Interviewer: Which surface of the target does this binder cover?

Designer: A helical face, an adjoining patch of strand and the N-terminal tail of an ArsR family transcriptional regulator from Methylobacteriaceae. The binder is a nanobody. All structures and binding outcomes here are computer predictions, not measurements.

Interviewer: The target sequence is: MISNEPQSIVAAIMAKHRALVVLRLLNDEEANGSINEAVLSDLLDTQALGCSRARLHACLRFLEQSALITTTLVGELVVAHVTREGNEVACGRVGAPGVQPFTPSCLY

The starting nanobody is: QVQLVESGGGLVQAGGSLRLSCAASGSTIRNSDVGWYRQAPGKQRELVAAIIFWGSLFYADSVKGRFTISRDNAKNTVYLQMNSLKPGDTAVYYCNLRDYVGQDVYEYWGQGTQVTVSS

Predicted starting complex, target first:
Amino acid sequence: MISNEPQSIVAAIMAKHRALVVLRLLNDEEANGSINEAVLSDLLDTQALGCSRARLHACLRFLEQSALITTTLVGELVVAHVTREGNEVACGRVGAPGVQPFTPSCLY
Amino acid sequence: QVQLVESGGGLVQAGGSLRLSCAASGSTIRNSDVGWYRQAPGKQRELVAAIIFWGSLFYADSVKGRFTISRDNAKNTVYLQMNSLKPGDTAVYYCNLRDYVGQDVYEYWGQGTQVTVSS
Repeated sequence: MISNEPQSIVAAIMAKHRALVVLRLLNDEEANGSINEAVLSDLLDTQALGCSRARLHACLRFLEQSALITTTLVGELVVAHVTREGNEVACGRVGAPGVQPFTPSCLY
Repeated sequence: QVQLVESGGGLVQAGGSLRLSCAASGSTIRNSDVGWYRQAPGKQRELVAAIIFWGSLFYADSVKGRFTISRDNAKNTVYLQMNSLKPGDTAVYYCNLRDYVGQDVYEYWGQGTQVTVSS
């Protein structure tokens, strides 16, 4: 059950990193700009950024509202599609509020 | 402050129908996940039906084909149409709303409405 309490400092920092990693994953050549939420969840787990479905939806909703991705529905699954601006943020050419900045020394 | 007010519960004979309503204030349901949970005595609360804000629907297997969740964005109200009711549907039904502010998730519950299905 998701709490109505404010996010911890840890959760807030993890949310910024999760947002960056989602954009970086979408930008991966194997993804060709699009990944469904089930695959995104599995990929985030490999980097210890796993979260509940509700928090992943919060991340995707936030990125869409920021025009960094668009979304479609395939059956019951949300599919994220990176935008041109999302690509710019993923590569570190521009920053975006709420997204951890990417630099060439970034571990992911 | 977000408030959820359920209505439409009651006593009904098996095979009958009820329509539950949940009027929301303090949040716009179009931008939220909304849904219905139920809890029978001695059991855990279970998800019955939901609409995520992108529009996708979910139904528990036990209610598929009998229950229909819908929303009226103009009235800021979510509904659960319950047809072909069975005694096993007897429970307190709760409206649930998940609101998103940035990447924060906030969850709200109504006080519940009793549904009792007699044989």

How do they meet?

Designer: Numbering sequentially along each chain, binder Trp54 in CDR2 lies against target His57, Leu60, Arg61, Thr71, Leu73 and Val78, while CDR3 runs from the helices to the tail. Each round mutates the binder's best version so far, the parent sequence, which only an improvement replaces.

Interviewer: What does p.Gly102Thr + p.Tyr106Leu do?

Designer: Predicted binding is greatly reduced. In the parent's CDR3, Gly102 grazes target Ala58 and Phe62, and Tyr106 rests on target Asn4. The variant has no reliable pose, so crowding by threonine and loss of the aromatic ring are only possible explanations.

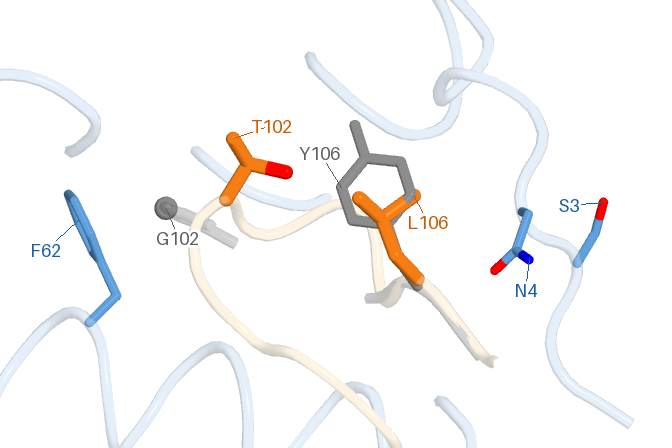
p.Gly102Thr + p.Tyr106Leu, overlaid on the parent's pose near target Asn4 and Phe62, with old side chains gray, new ones orange and target residues blue. Throughout, dashed lines are the polar contacts of just the one model drawn; some don't hold up in repeat predictions, and the text doesn't count them.

Interviewer: And p.Ser56Ala + p.Phe58Asn, in CDR2?

Designer: Predicted binding is improved, making this the parent sequence. Ala56 keeps serine's contact with target Leu73 and adds Glu76. Asn58 brushes target Arg53, where phenylalanine had no steady partner. Binder Leu57 gains a backbone hydrogen bond to target Glu76, although bonds to target Glu64 and Arg61 disappear. CDR2 may settle better against this edge.

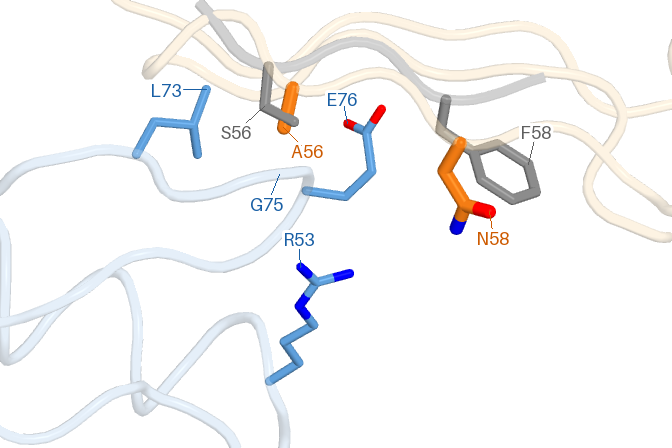
p.Ser56Ala + p.Phe58Asn beside target Arg53, Leu73 and Glu76.

Interviewer: What about p.Asn31Leu + p.Tyr100Phe + p.Gln103Leu?

Designer: Predicted binding is sharply reduced. In CDR1, Leu31 loses asparagine's backbone hydrogen bond to target Arg61, while Phe100 keeps tyrosine's packing and gains such a bond. Leu103 trades glutamine's hydrogen bonds to target Ala15 and Arg55 for contact with Gly98. Lost polar contacts may matter, but no mutation is isolated.

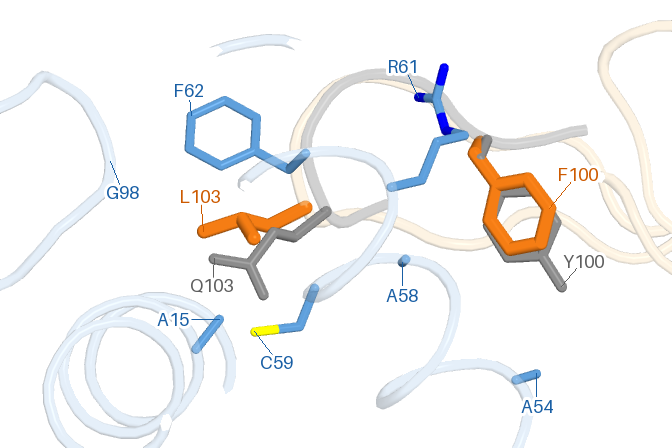
p.Tyr100Phe + p.Gln103Leu among target Ala15, Ala58, Arg61 and Phe62.

Interviewer: How does p.Leu57Thr + p.Glu107Asp fare?

Designer: It improves predicted binding and is carried forward. Thr57 only skims target Glu76, to which leucine's backbone was bonded. The shorter Asp107 lightly meets target Ile2 and Ser3 as well as Asn4, and framework Trp109 gains target Met1. These modest shifts don't clearly explain the gain.

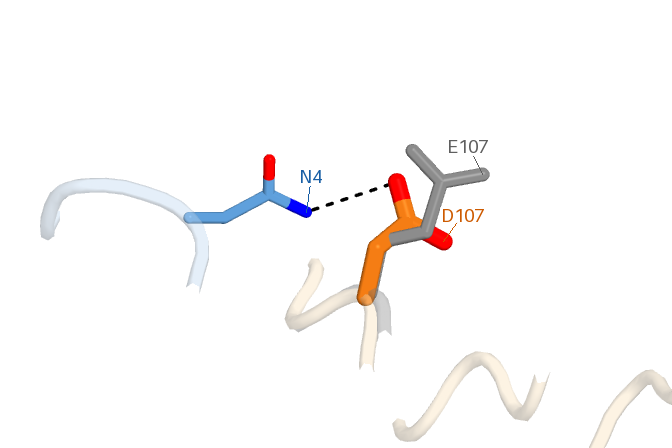
p.Glu107Asp next to target Asn4.

Interviewer: What follows from p.Asp33Tyr + p.Tyr108His?

Designer: A large reduction in predicted binding, with no dependable pose. In the parent, Asp33 sits lightly against target His57, and Tyr108 has no steady partner. A bulky ring might not fit beside that histidine, though either mutation could be responsible.

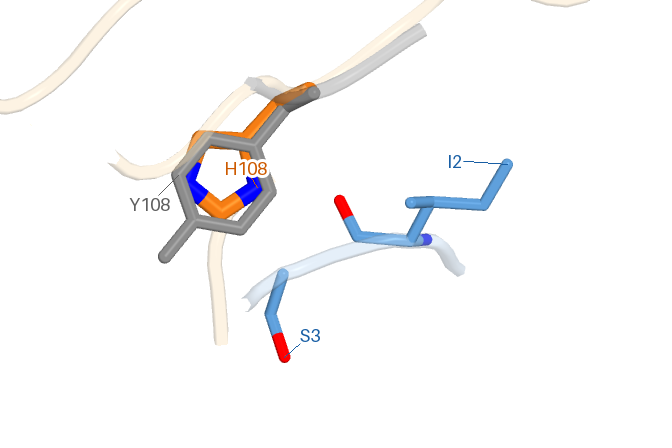
p.Tyr108His near target Ile2 and Ser3.

Interviewer: And p.Asp33Pro + p.Gly102Ala?

Designer: Predicted binding is again much reduced, and the placement is uncertain. Proline removes the carboxylate near target His57, while alanine adds a methyl near target Ala58 and Phe62. Both restrict the backbone, which might distort the loops.

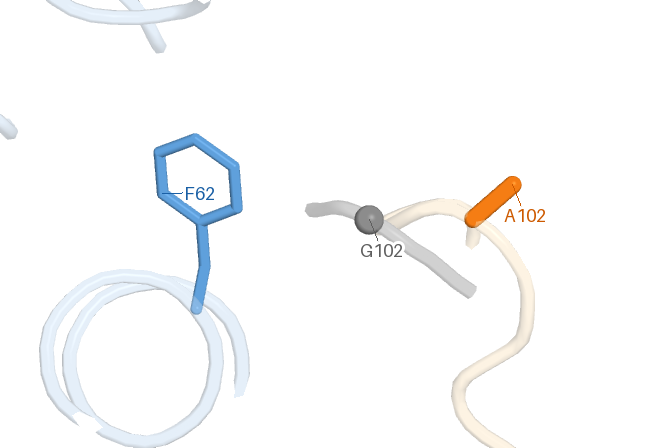
p.Gly102Ala, overlaid on the parent's pose beside target Phe62.

Interviewer: What happens with p.Ala56Gly + p.Gln103Leu + p.Asp107Glu?

Designer: Predicted binding is heavily reduced. Without its methyl, residue 56 loosens from target Leu73 and Glu76. Leu103 touches target Gly98 but cannot make glutamine's hydrogen bond to the Ala15 backbone. Glu107 settles on target Ile2, and binder Trp109 leaves target Met1. The cost can't be assigned to one mutation.

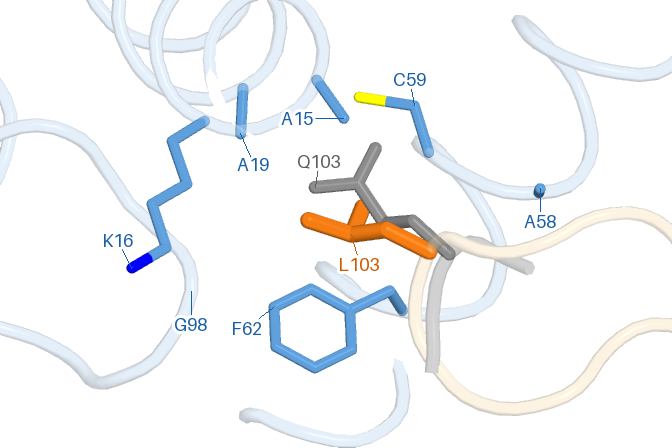
p.Gln103Leu among target Ala15, Cys59, Phe62 and Gly98.

Interviewer: What of p.Arg98Asn + p.Tyr100Leu + p.Gln103Leu?

Designer: Predicted binding is improved, giving a new parent sequence. Asn98 keeps arginine's contact with target Ala54. Leu100 covers target His57, Ala58 and Arg61 as tyrosine did, adding a backbone hydrogen bond to Arg61. Leu103 fills the largely nonpolar pocket of target Ala15, Cys59, Phe62 and Gly98, and binder Asp33 now hydrogen-bonds to target His57. Since Leu103 also appears in losing variants, the smaller residues at 98 and 100 may be what lets this combination fit.

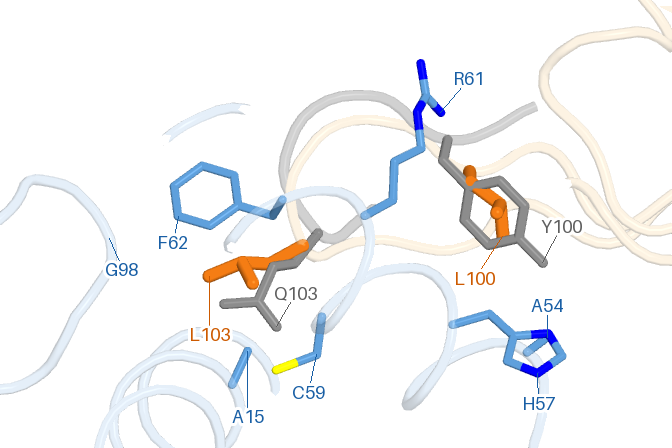
p.Tyr100Leu + p.Gln103Leu against target Ala15, His57, Arg61 and Phe62.

Interviewer: And p.Thr57Tyr + p.Leu103Trp?

Designer: Predicted binding is greatly reduced, and no convincing pose emerges. Both mutations introduce large rings, one where threonine skims target Glu76, the other in leucine's pocket. Tryptophan may overfill it.

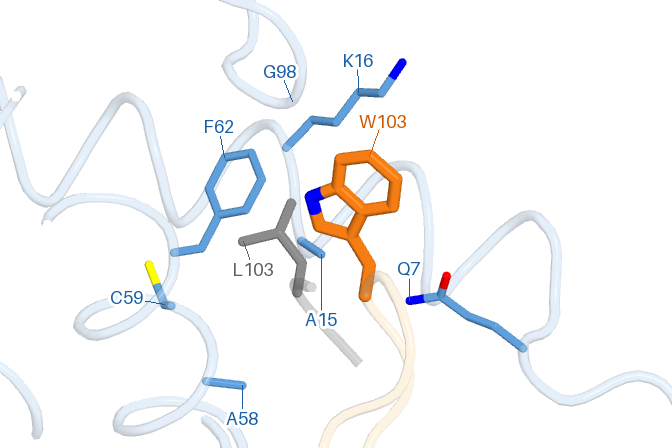
p.Leu103Trp, overlaid on the parent's pose among target Ala15, Cys59, Phe62 and Gly98.

Interviewer: What does p.Ile29Val + p.Asn31Asp bring?

Designer: Improved predicted binding, so both stay. Residue 29 has no steady target contact before or after. Asn31 touched target Arg61 and bonded to it through the backbone, whereas Asp31 forms a salt bridge with it. That charge pairing is the likelier cause.

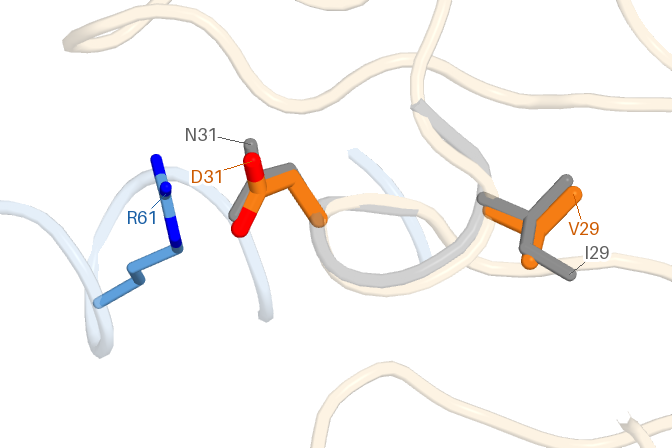
p.Ile29Val + p.Asn31Asp with target Arg61.

Interviewer: How about p.Phe53Ile + p.Gly102Ala?

Designer: Predicted binding is markedly reduced. Ile53 still meets target Arg61, but lacks a flat ring to lay against the arginine, and binder Leu100 stops packing there. Ala102 grazes target Ala58 and Phe62 just as glycine did. Poorer packing around Arg61 or a strained CDR3 could explain it.

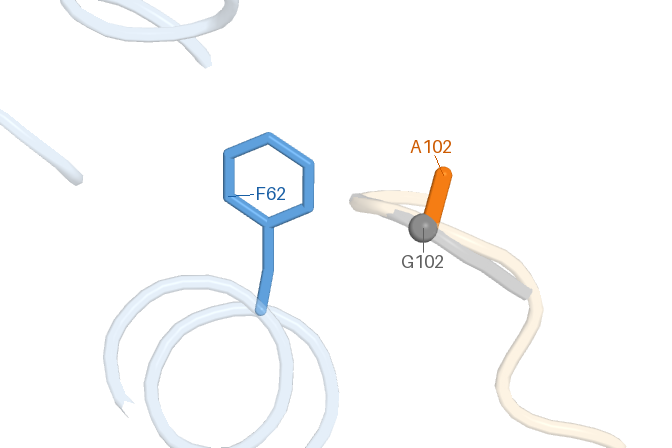
p.Gly102Ala beside target Phe62.

Interviewer: And p.Ala56Gly + p.Asp107Glu?

Designer: Predicted binding is essentially unchanged, so the parent stands. Gly56 keeps only a light touch on target Leu73, and Glu107 loses aspartate's backbone hydrogen bond with target Ser3. These contacts seem dispensable here. The pair's earlier loss may therefore have involved Leu103, although the parent differed.

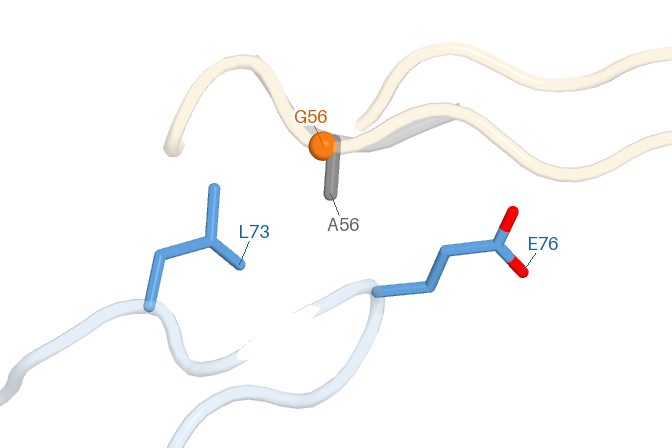
p.Ala56Gly near target Leu73 and Glu76.

Interviewer: What comes of p.Asp33Asn + p.Leu103Tyr?

Designer: Predicted binding is steeply reduced. Asn33 keeps the hydrogen bond to target His57 but not the packing. Tyr103 reaches beyond leucine to target Ala19 and bonds to the Gly98 backbone. However, the binder shifts and loses its salt bridge to target Arg61 and a hydrogen bond to Arg53. The larger ring may push it out of register.

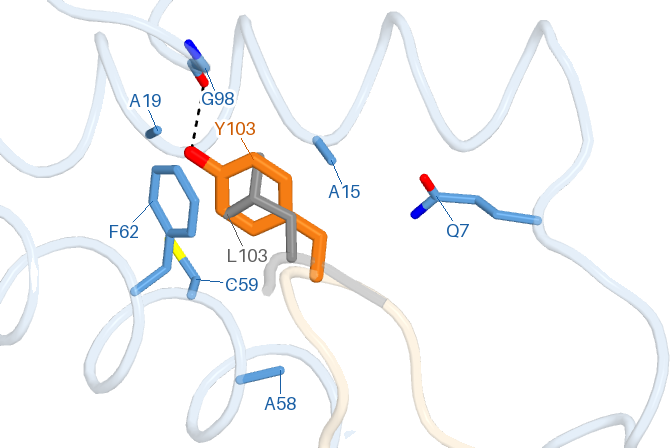
p.Leu103Tyr among target Ala15, Ala19, Phe62 and Gly98.

Interviewer: And p.Val105Lys + p.Asp107Leu?

Designer: These reduce predicted binding a great deal. Val105 lay on target Ala54 and Arg55, whereas lysine moves to Ala58, perhaps repelled by the arginine. Leu107 loses the backbone bond with target Ser3, and the links to target Arg61 from Asp31 and Arg53 from Asn58 break too.

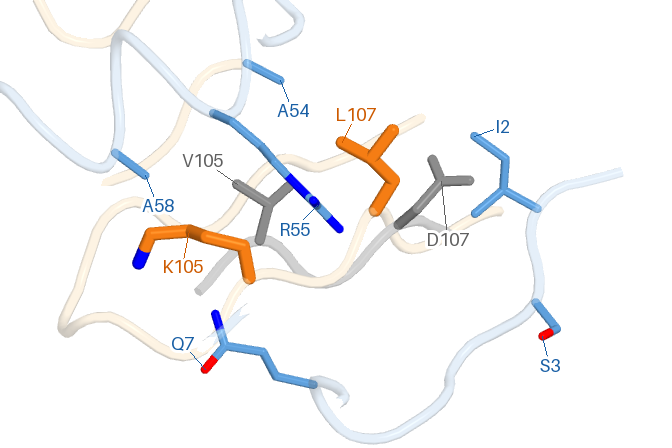
p.Val105Lys + p.Asp107Leu near target Ser3, Ala54, Arg55 and Ala58.

Interviewer: What about p.Thr57His + p.Leu103Met?

Designer: Predicted binding is reduced. His57 of the binder skims target Glu76 as threonine did. Met103 keeps target Ala15, Phe62 and Gly98 but loses Cys59, suggesting that an unbranched chain fills the pocket less snugly.

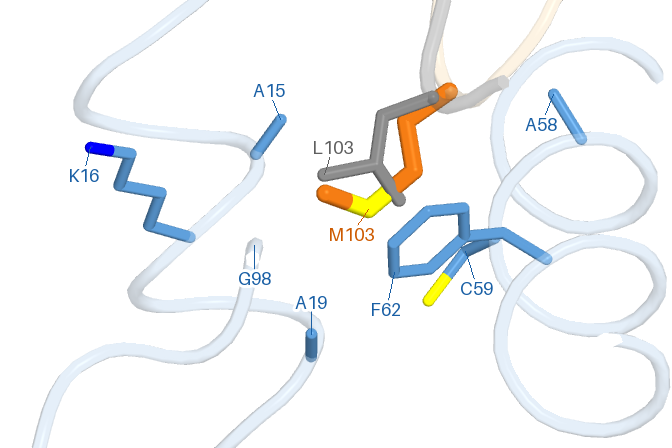
p.Leu103Met among target Ala15, Cys59, Phe62 and Gly98.

Interviewer: How does p.Asp31Ser + p.Leu100Ile do?

Designer: Predicted binding is strongly reduced. Ser31 replaces the salt bridge to target Arg61 with a backbone hydrogen bond. Ile100 keeps leucine's packing but loses its backbone bond to the same arginine. Together they probably loosen the hold on Arg61.

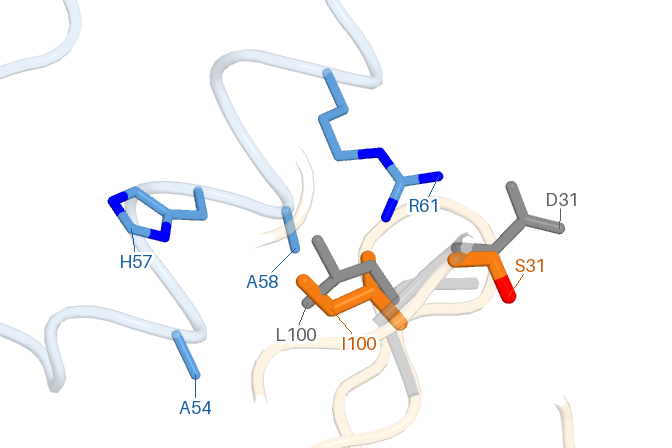
p.Asp31Ser + p.Leu100Ile around target His57, Ala58 and Arg61.

Interviewer: And p.Ala56Arg + p.Asp107Ile?

Designer: The pair greatly reduces predicted binding. Arg56 keeps alanine's contacts, adding a salt bridge to target Glu37 and a hydrogen bond to the Glu76 backbone. Yet binder Trp54 leaves target Arg61, binder Asn58 loses its bond to target Arg53, and Ile107 lacks the bond with target Ser3. New contacts at the rim may come at the centre's expense.

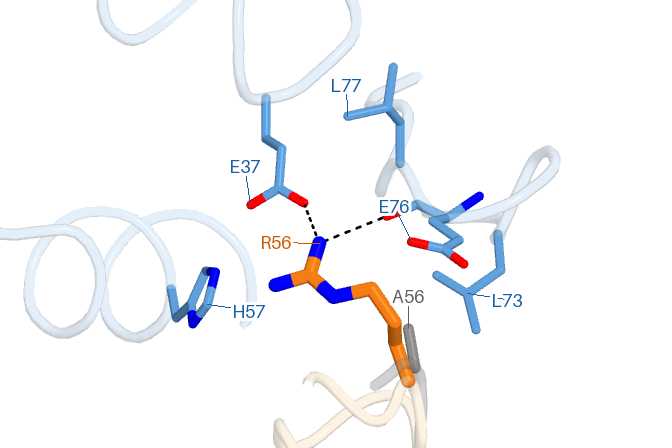
p.Ala56Arg near target Glu37, Leu73 and Glu76.

Interviewer: What does p.Asp33Gly + p.Leu103Asp + p.Tyr108Trp do?

Designer: Predicted binding is severely reduced, and the binder adopts a different pose. Gly33 loses target His57, and Trp108 loses target Asn4. Asp103 abandons leucine's pocket and brushes target Ser3, Asn4 and Ser8, plausibly because burying a charge there is costly.

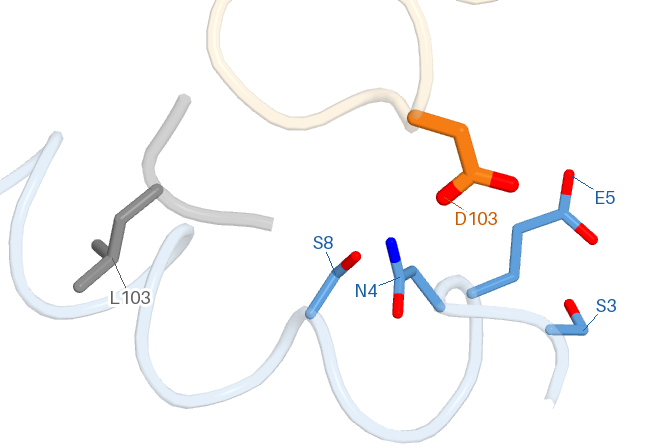
p.Leu103Asp near target Ser3, Asn4 and Ser8, with the parent overlaid on the new pose.

Interviewer: Which design is best overall?

Designer: The one completed by p.Ile29Val + p.Asn31Asp, which also carries p.Ser56Ala + p.Leu57Thr + p.Phe58Asn + p.Arg98Asn + p.Tyr100Leu + p.Gln103Leu + p.Glu107Asp. Its predicted binding is greatly improved over the start, and its interface is modelled with confidence.

Its sequence is: QVQLVESGGGLVQAGGSLRLSCAASGSTVRDSDVGWYRQAPGKQRELVAAIIFWGATNYADSVKGRFTISRDNAKNTVYLQMNSLKPGDTAVYYCNLNDLVGLDVYDYWGQGTQVTVSS

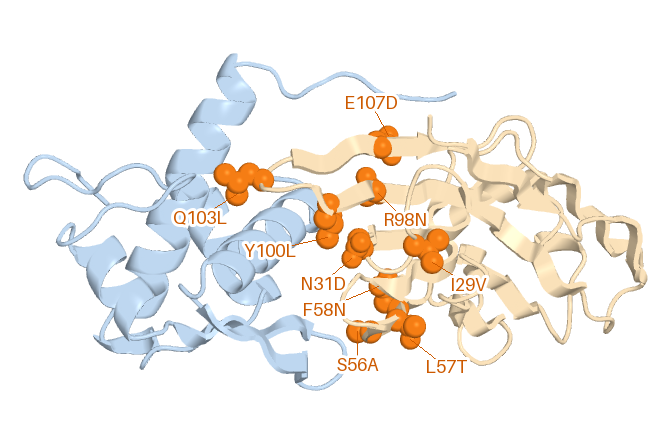
The final complex, with the target pale blue, the binder pale orange and side chains that differ from the start as orange spheres.

Interviewer: So what does this target want from a binder?

Designer: The predictions favor a firm hold on target His57 and Arg61. That means binder aspartates at 31 and 33 for the salt bridge and hydrogen bond, Phe53 and Leu100 against the arginine, and Trp54 spanning helix and strand. They favor a medium, branched hydrophobe at 103 for the pocket by target Phe62, glycine at 102, valine at 105 and small residues at 56 and 57, with Asn58 reaching target Arg53. The bond to the tail from 107 seems more negotiable.

Because mutations come in groups, these preferences are inferences. Still, the predictions argue against rings or charge at 103, replacing Asp33 or Gly102, lysine near target Arg55, and any extra contact that costs the hold on Arg61.